# Replacements at the interface of a minibinder and a DUF3558 protein

The target was a DUF3558 domain-containing protein from an unclassified Rhodococcus.

Target sequence: MSVTRWWAAGLVGVMVSVAGCGGATEGAPIAEPTTTSVVATPVADEPWDPCTIPDSAVEAAGLDVDSKSTNLFGDAPLSTDWKTCIWTDPDPGSWYFLGVFSGFHSLDDLRSNDRFGQFSKVDELGGYEFLRADRPAGRSCGVAFEVEKGLVYFVLDTRAASEPERDPCVEIENIARTTRASLPPVSN

Starting binder: MKKYKLKYDAERKGDKRKVKVYLVDKDGNIVMLILEEEMPTTDPSGAFSIKSKAEEVAKEIEKEEEKQ

Structure prediction before any mutation:
Amino acid sequence: MSVTRWWAAGLVGVMVSVAGCGGATEGAPIAEPTTTSVVATPVADEPWDPCTIPDSAVEAAGLDVDSKSTNLFGDAPLSTDWKTCIWTDPDPGSWYFLGVFSGFHSLDDLRSNDRFGQFSKVDELGGYEFLRADRPAGRSCGVAFEVEKGLVYFVLDTRAASEPERDPCVEIENIARTTRASLPPVSN
Amino acid sequence: MKKYKLKYDAERKGDKRKVKVYLVDKDGNIVMLILEEEMPTTDPSGAFSIKSKAEEVAKEIEKEEEKQ
């Protein structure tokens, strides 16, 4: 096995010299970084924040007030479309997550989503109960409310390692009933 | 959990969020990847399934280690 080394015989070096005019050295002023605060941002019209539900209502609904979170995965926002607030029921024996989501959406947006189905009116609440087609039967339930500027919906999901202690739909209806006065005005 | 914490690494890719879940020891070292799943960004409740599964897997790992 031989390794061949190549030698290029010399080339006449052509120096391309660009004789720049000796620029006057402008004593460059120290340019302070320009902080460009370009625009006073108008106050954004934002969905209602479900984390504003009072702790007294949260506790009365049987949720763990200290479990409140907007983010399950560290610092990354959970959603860009929905204001989100999340609770669990208390330890020991916690068996579910409860999420409340608020956004500039319609009930028809939920109805058109393949993950949601079997919508039915809950007259006492003025909202619509639904099931999660992407969850095993009997482990999840949702309730949606059409509000002045969009939609508020609740989802109760049973934890993977738990069995429901009660019917998820009965539980979420109780939670929604107990927090109902804290929601934006419902449009039905 | 007695021995481990969970660390989540979530990355948005279009209309989905890819989530990796790591077991981390008390010194902050990554011990292992225990779950990798995707969720739609248009359904924030998808996070419940990922977190619940991760907690279950972590508990099983600790339980198995206590048997050793």
């Amino acid at each position: 096995m031989s390794v061949t080394r190549w030698w290029a015989a010399g080339l006449v070096g052509v120096m391309v010299s660009v004789a720049g005019c000796g620029g006057a050295t402008e004593g460059a002023p120290i340019a302070e970084p320009t902080t460009t605060s370009v625009v006073a941002t108008p106050v954004a019209d934002e969905p209602w924040d479900p984390c504003t539900i009072p702790d007294s209502a949260v506790e009365a609904a049987g949720l763990d007030v200290d479990s409140k979170s907007t983010n399950l995965f560290g610092d990354a926002p959970l959603s860009t479309d929905w204001k989100t607030c999340i609770w669990t029921d208390p330890d020991p024996g916690s068996w579910y997550f409860l999420g409340v989501f608020s956004g500039f959406h319609s009930l028809d947006d939920l109805r058109s989503n393949d993950r949601f189905g079997q919508f039915s009116k809950v007259d006492e609440l003025g909202g619509y109960e639904f099931l999660r087609a992407d969850r095993p039967a009997g482990r999840s339930c949702g309730v949606a409310f059409e509000v002045e500027k969009g939609l508020v919906y609740f989802v109760l999901d049973t934890r993977a390692a738990s069995e429901p202690e009660r019917d998820p739909c009965v539980e979420i209806e109780n939670i929604a009933r107990t927090t109902r006065a804290s929601l934006p005005p419902v449009s039905n | 959990m007695k021995k481990y914490k969970l660390k989540y690494d979530a990355e948005r890719k279009g209309d989905k969020r890819k989530v990796k879940v790591y077991l981390v020891d008390k010194d902050g070292n990554i011990v292992m990847l225990i779950l990798e799943e995707e969720m739609p960004t248009t359904d924030p409740s998808g996070a419940f399934s990922i977190k619940s599964k991760a907690e279950e897997v972590a508990k099983e790992i600790e339980k198995e280690e206590e048997k050793q």

All structures here were computed rather than measured, so every effect on binding is a prediction.

## The binder's helix, strands and loop

For F48W/S49A, the model expected binding to fall below that of the starting design, the initial baseline. Binder helix residue F48 had lain against target L72, I86, F97 and F101. Tryptophan added a hydrogen bond to target D157 but left F101, while A49 made only glancing contact. Binder E55 also lost its salt bridge to target R159, suggesting that the helix had shifted.

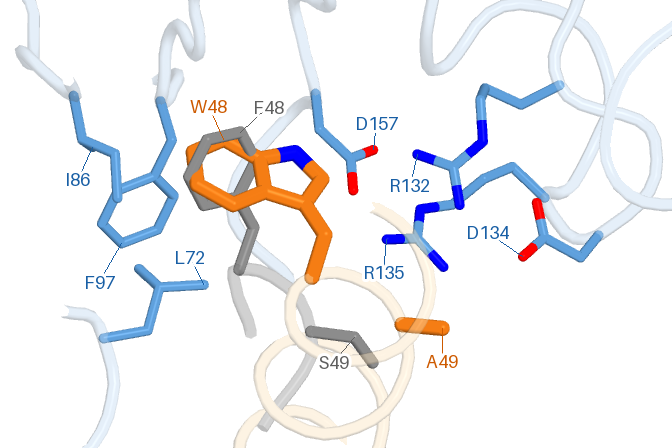
F48W/S49A near target I86, F97 and D157, with old side chains gray, new ones orange and target residues blue. Here and below, any dashes link polar atoms that lie close in one sampled model; the text counts only contacts that most of the models share.

Y8F/K53N was flagged as probably indistinguishable from the baseline in predicted binding, and was not kept. Either ring at binder strand position 8 rested against target F73, so the hydroxyl appeared dispensable. Binder helix position 53 only grazed target A160 before and after.

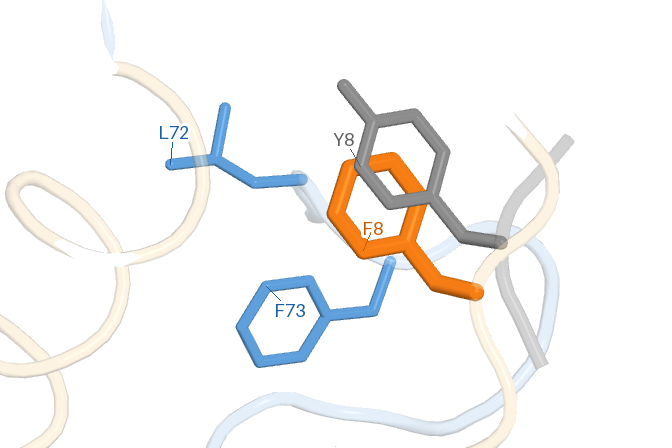
Y8F beside target L72 and F73.

For the P40I/D43N mutant, predicted binding deteriorated. Binder strand residue P40 and loop residue D43 had both leaned on target R115, and their replacements only brushed it. Neutral asparagine could not keep the aspartate's salt bridge, a plausible source of the loss.

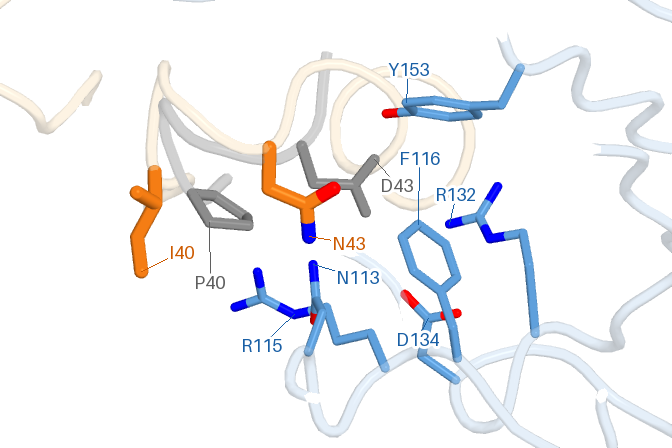
P40I/D43N near target N113, R115 and F116.

The computed effect of T42N/D43S/K51L on binding was strongly negative. The mutant could not be placed reliably, leaving its contacts unknown. It altered the binder loop near target D81 and W82, removed the charge paired with target R115, and changed the helix residue facing target L72 and F97.

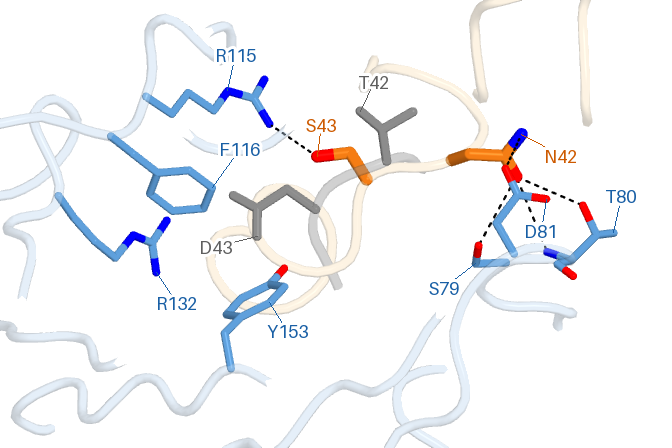
T42N/D43S with target T80, D81 and R115.

Next to the baseline, Y8M/S52Y was predicted to bind worse. Methionine still reached target F73, but tyrosine lost the hydrogen bond from binder helix residue S52 to the target A160 backbone and found no stable partner. Binder V19, A47 and I50 all left F73, perhaps because the bulky tyrosine displaced the binder.

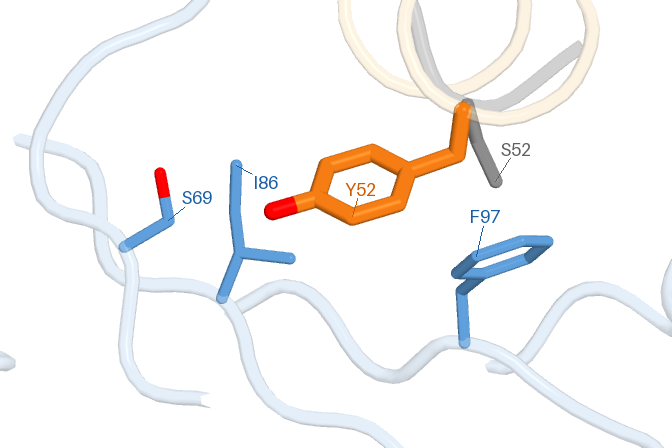
S52Y with target S69, I86 and F97, the old binder laid onto the new pose.

For K51V/K59V, the model expected binding to rise, and this became the baseline. On the binder helix, V51 kept target L72 and F97 and added F73, while V59 reached target A161, where lysine had made no lasting contact. Compact nonpolar side chains probably suited these surfaces better than long charged ones. Binder S49 also gained a hydrogen bond to target D134.

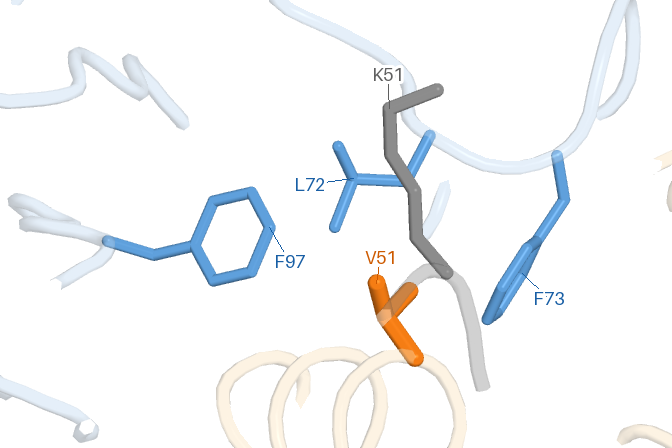
K51V among target L72, F73 and F97.

## Around the target's arginines

P40K/V57E was flagged as probably tighter than the baseline in the model, and was carried forward. Neither new side chain contacted the target steadily, and the proline's contact with target R115 disappeared. Binder E56, next to position 57 on the helix, gained a salt bridge to target R135, so the benefit may have been indirect.

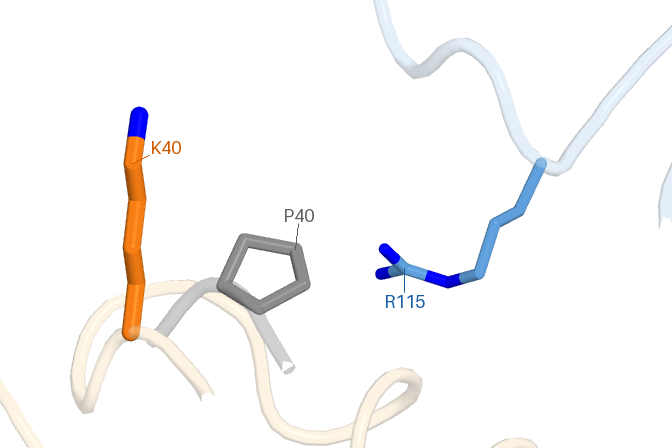
P40K with target R115.

For the T42S/S49A mutant, predicted binding persisted about unchanged, and the baseline stayed. Binder position 42 gave up close contact with target D81 and a backbone hydrogen bond to W82. Alanine removed the hydrogen bonds from binder S49 to target R115, R132 and D134. The contacts did not explain why these losses cost so little.

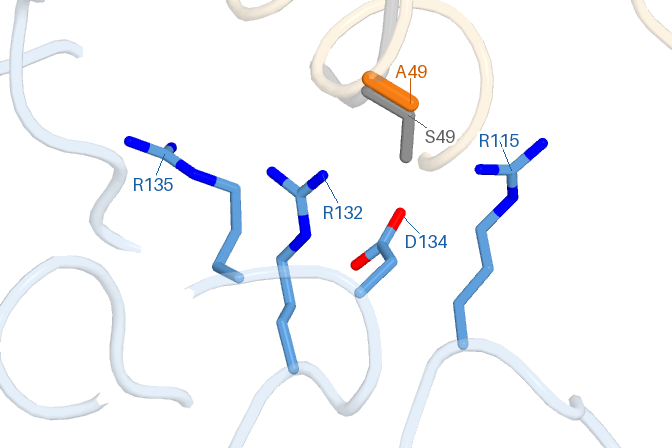
S49A near target R115, R132 and D134.

The modelled effect of P44Q/E55A/E56L on binding was strongly negative, and no dependable pose emerged. Binder P44 had nestled against target L78, W82 and F101 at the start of the helix, while E55 and E56 had paired with target R159 and R135. Losing the rigid nonpolar ring, the charges or both could have been responsible.

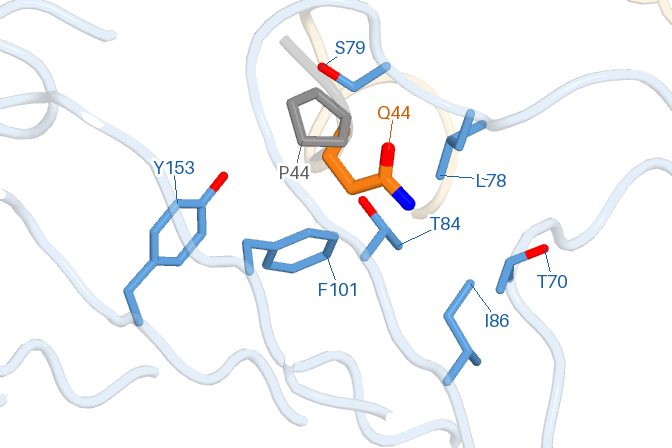
P44Q with target L78, S79 and F101, the mutant laid onto the earlier design's pose.

## The target's F73 and A160 loops

Next to the baseline, V19R/T42N was predicted to bind far worse. Arginine at binder strand position 19 still met target F73, but binder A10 and R17 lost that ring, and R17 lost its salt bridge to target D75. The long cation may have crowded its neighbours. In the binder loop, N42 lost target D81 and the backbone hydrogen bond to W82.

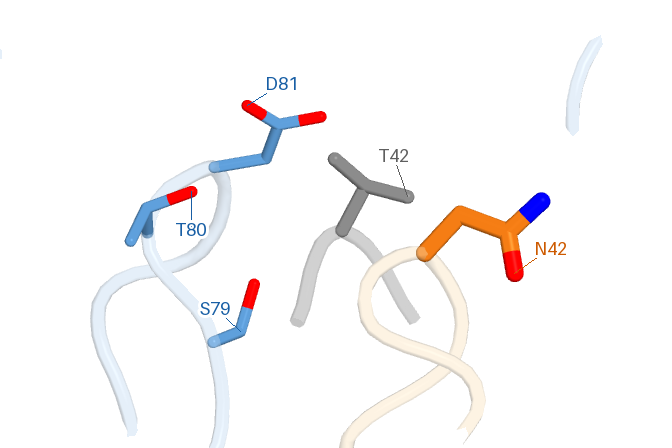
T42N beside target S79, T80 and D81.

For R17F/D43W, the model expected binding to fall sharply. Binder strand residue R17 had paired with target D75 and hydrogen-bonded to the backbone of P77 and L78. Phenylalanine could do neither and merely rested on L78. Binder W43 found new contacts, including target W82 and F116, but gave up the R115 salt bridge. Aromatic bulk apparently did not make up for the polar links.

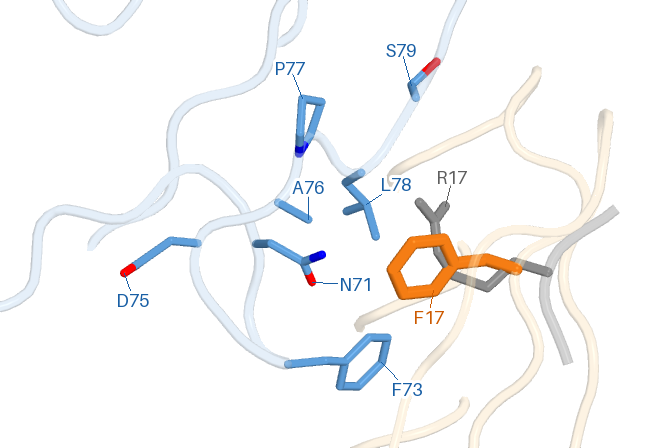
R17F near target F73, D75, P77 and L78.

K53T/E55I was flagged as probably far looser than the baseline in the model. Binder position 53 had no stable target contact either way. I55 touched target A160 but lost the glutamate's hydrogen bond to that backbone and its salt bridge to target R159, making it the likelier cause. Binder V59 also left target A161.

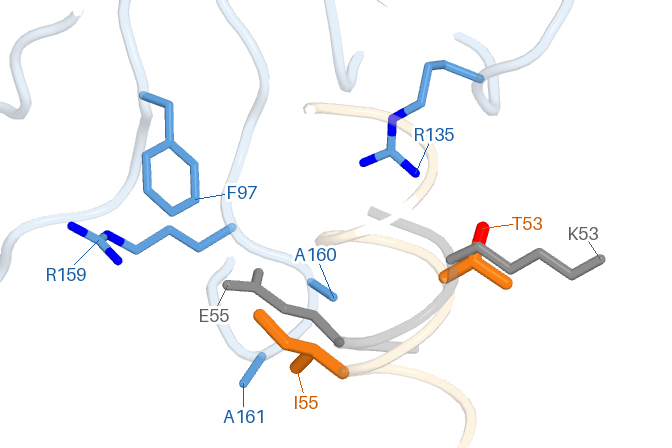
K53T/E55I near target R159, A160 and A161.

For the V19F/K53D mutant, predicted binding deteriorated greatly. Unlike valine, binder F19 did not hold target F73, and binder A10 and R17 lost it too. This echoed V19R and suggested limited room at position 19, although binder D53, which made no lasting target contact, could also have contributed.

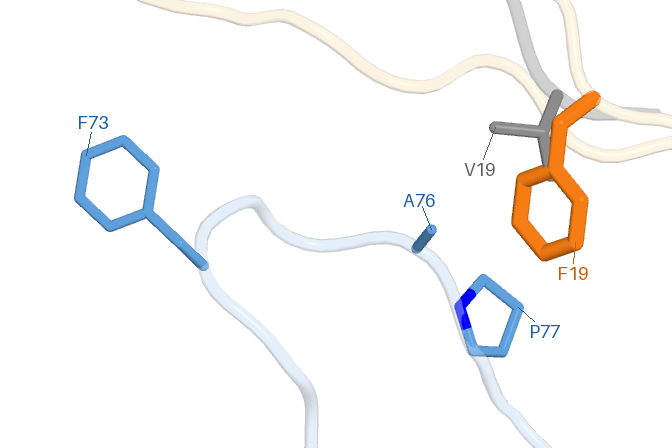
V19F with target F73, A76 and P77.

## The helix against the target's strands

The predicted effect of D43L/S45Y/S49Y on binding was negative. Binder Y45 spread across target F101, F116, Y153 and V155. However, binder L43 touched target R115 without a salt bridge, and Y49 lost the serine's hydrogen bonds. The added packing seemingly did not compensate in this polar, arginine-rich patch.

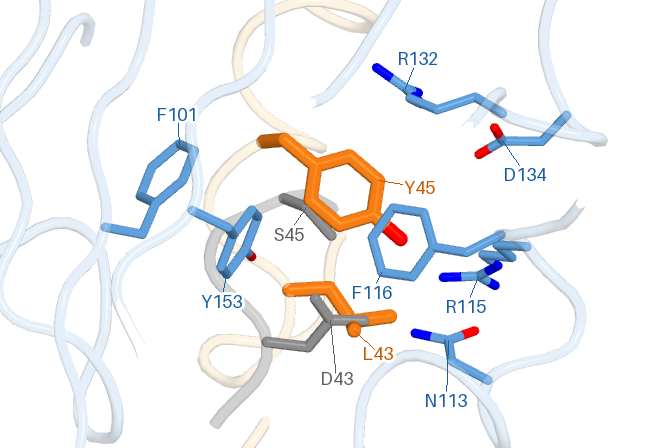
D43L/S45Y near target F101, R115, F116 and Y153.

Next to the baseline, Y8F/F48W/S52T was predicted to bind better, and was kept. Binder F8 stayed on target F73, while W48 gained target L78, retained F101 and left F97, L98 and V155. Binder T52 covered target F97, R135 and D157, and hydrogen-bonded to R132 instead of D157. Since F48W had fared worse alongside S49A, its value probably depended on context. Threonine's extra methyl may have complemented the indole, but neither replacement was tested alone.

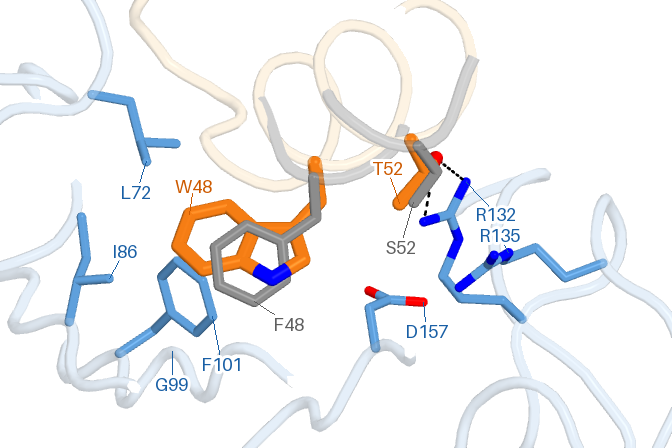
F48W/S52T among target I86, F101, R132 and D157.

## The whole interface

The best design carried Y8F/P40K/F48W/K51V/S52T/V57E/K59V. It was predicted to bind far better than the start, with a confidently modelled interface.

Final binder: MKKYKLKFDAERKGDKRKVKVYLVDKDGNIVMLILEEEMKTTDPSGAWSIVTKAEEEAVEIEKEEEKQ

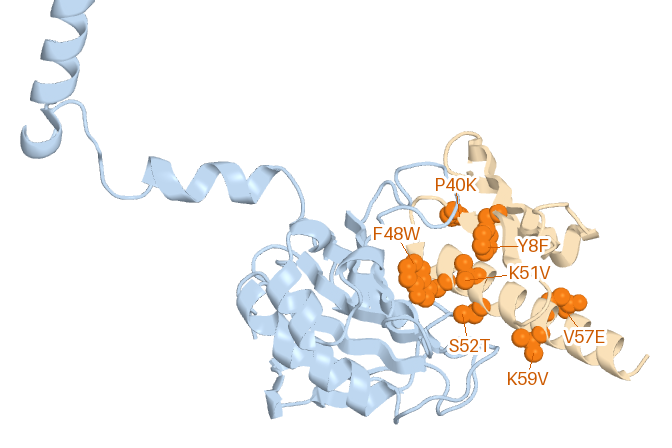
The final complex, with the target pale blue, the binder pale orange and side chains that differ from the start as orange spheres.

The predictions favored a nonpolar centre. Target F73 was surrounded by an aromatic ring at binder position 8 and the aliphatic A10, V19, A47, I50 and V51. Binder P44 and an aromatic at 48 covered the target's strands, with tryptophan favored in the company of a small threonine at 52. Binder V59 extended the contact to target A161.

Around that centre, the predictions favored complementary charges: binder R17 for target D75, and binder D43, E55 and E56 for target R115, R159 and R135, respectively. Although replacements were always tested in groups, the predictions argued against removing those charges, replacing P44 with glutamine, putting asparagine at 42, or placing large side chains at 19 or 52.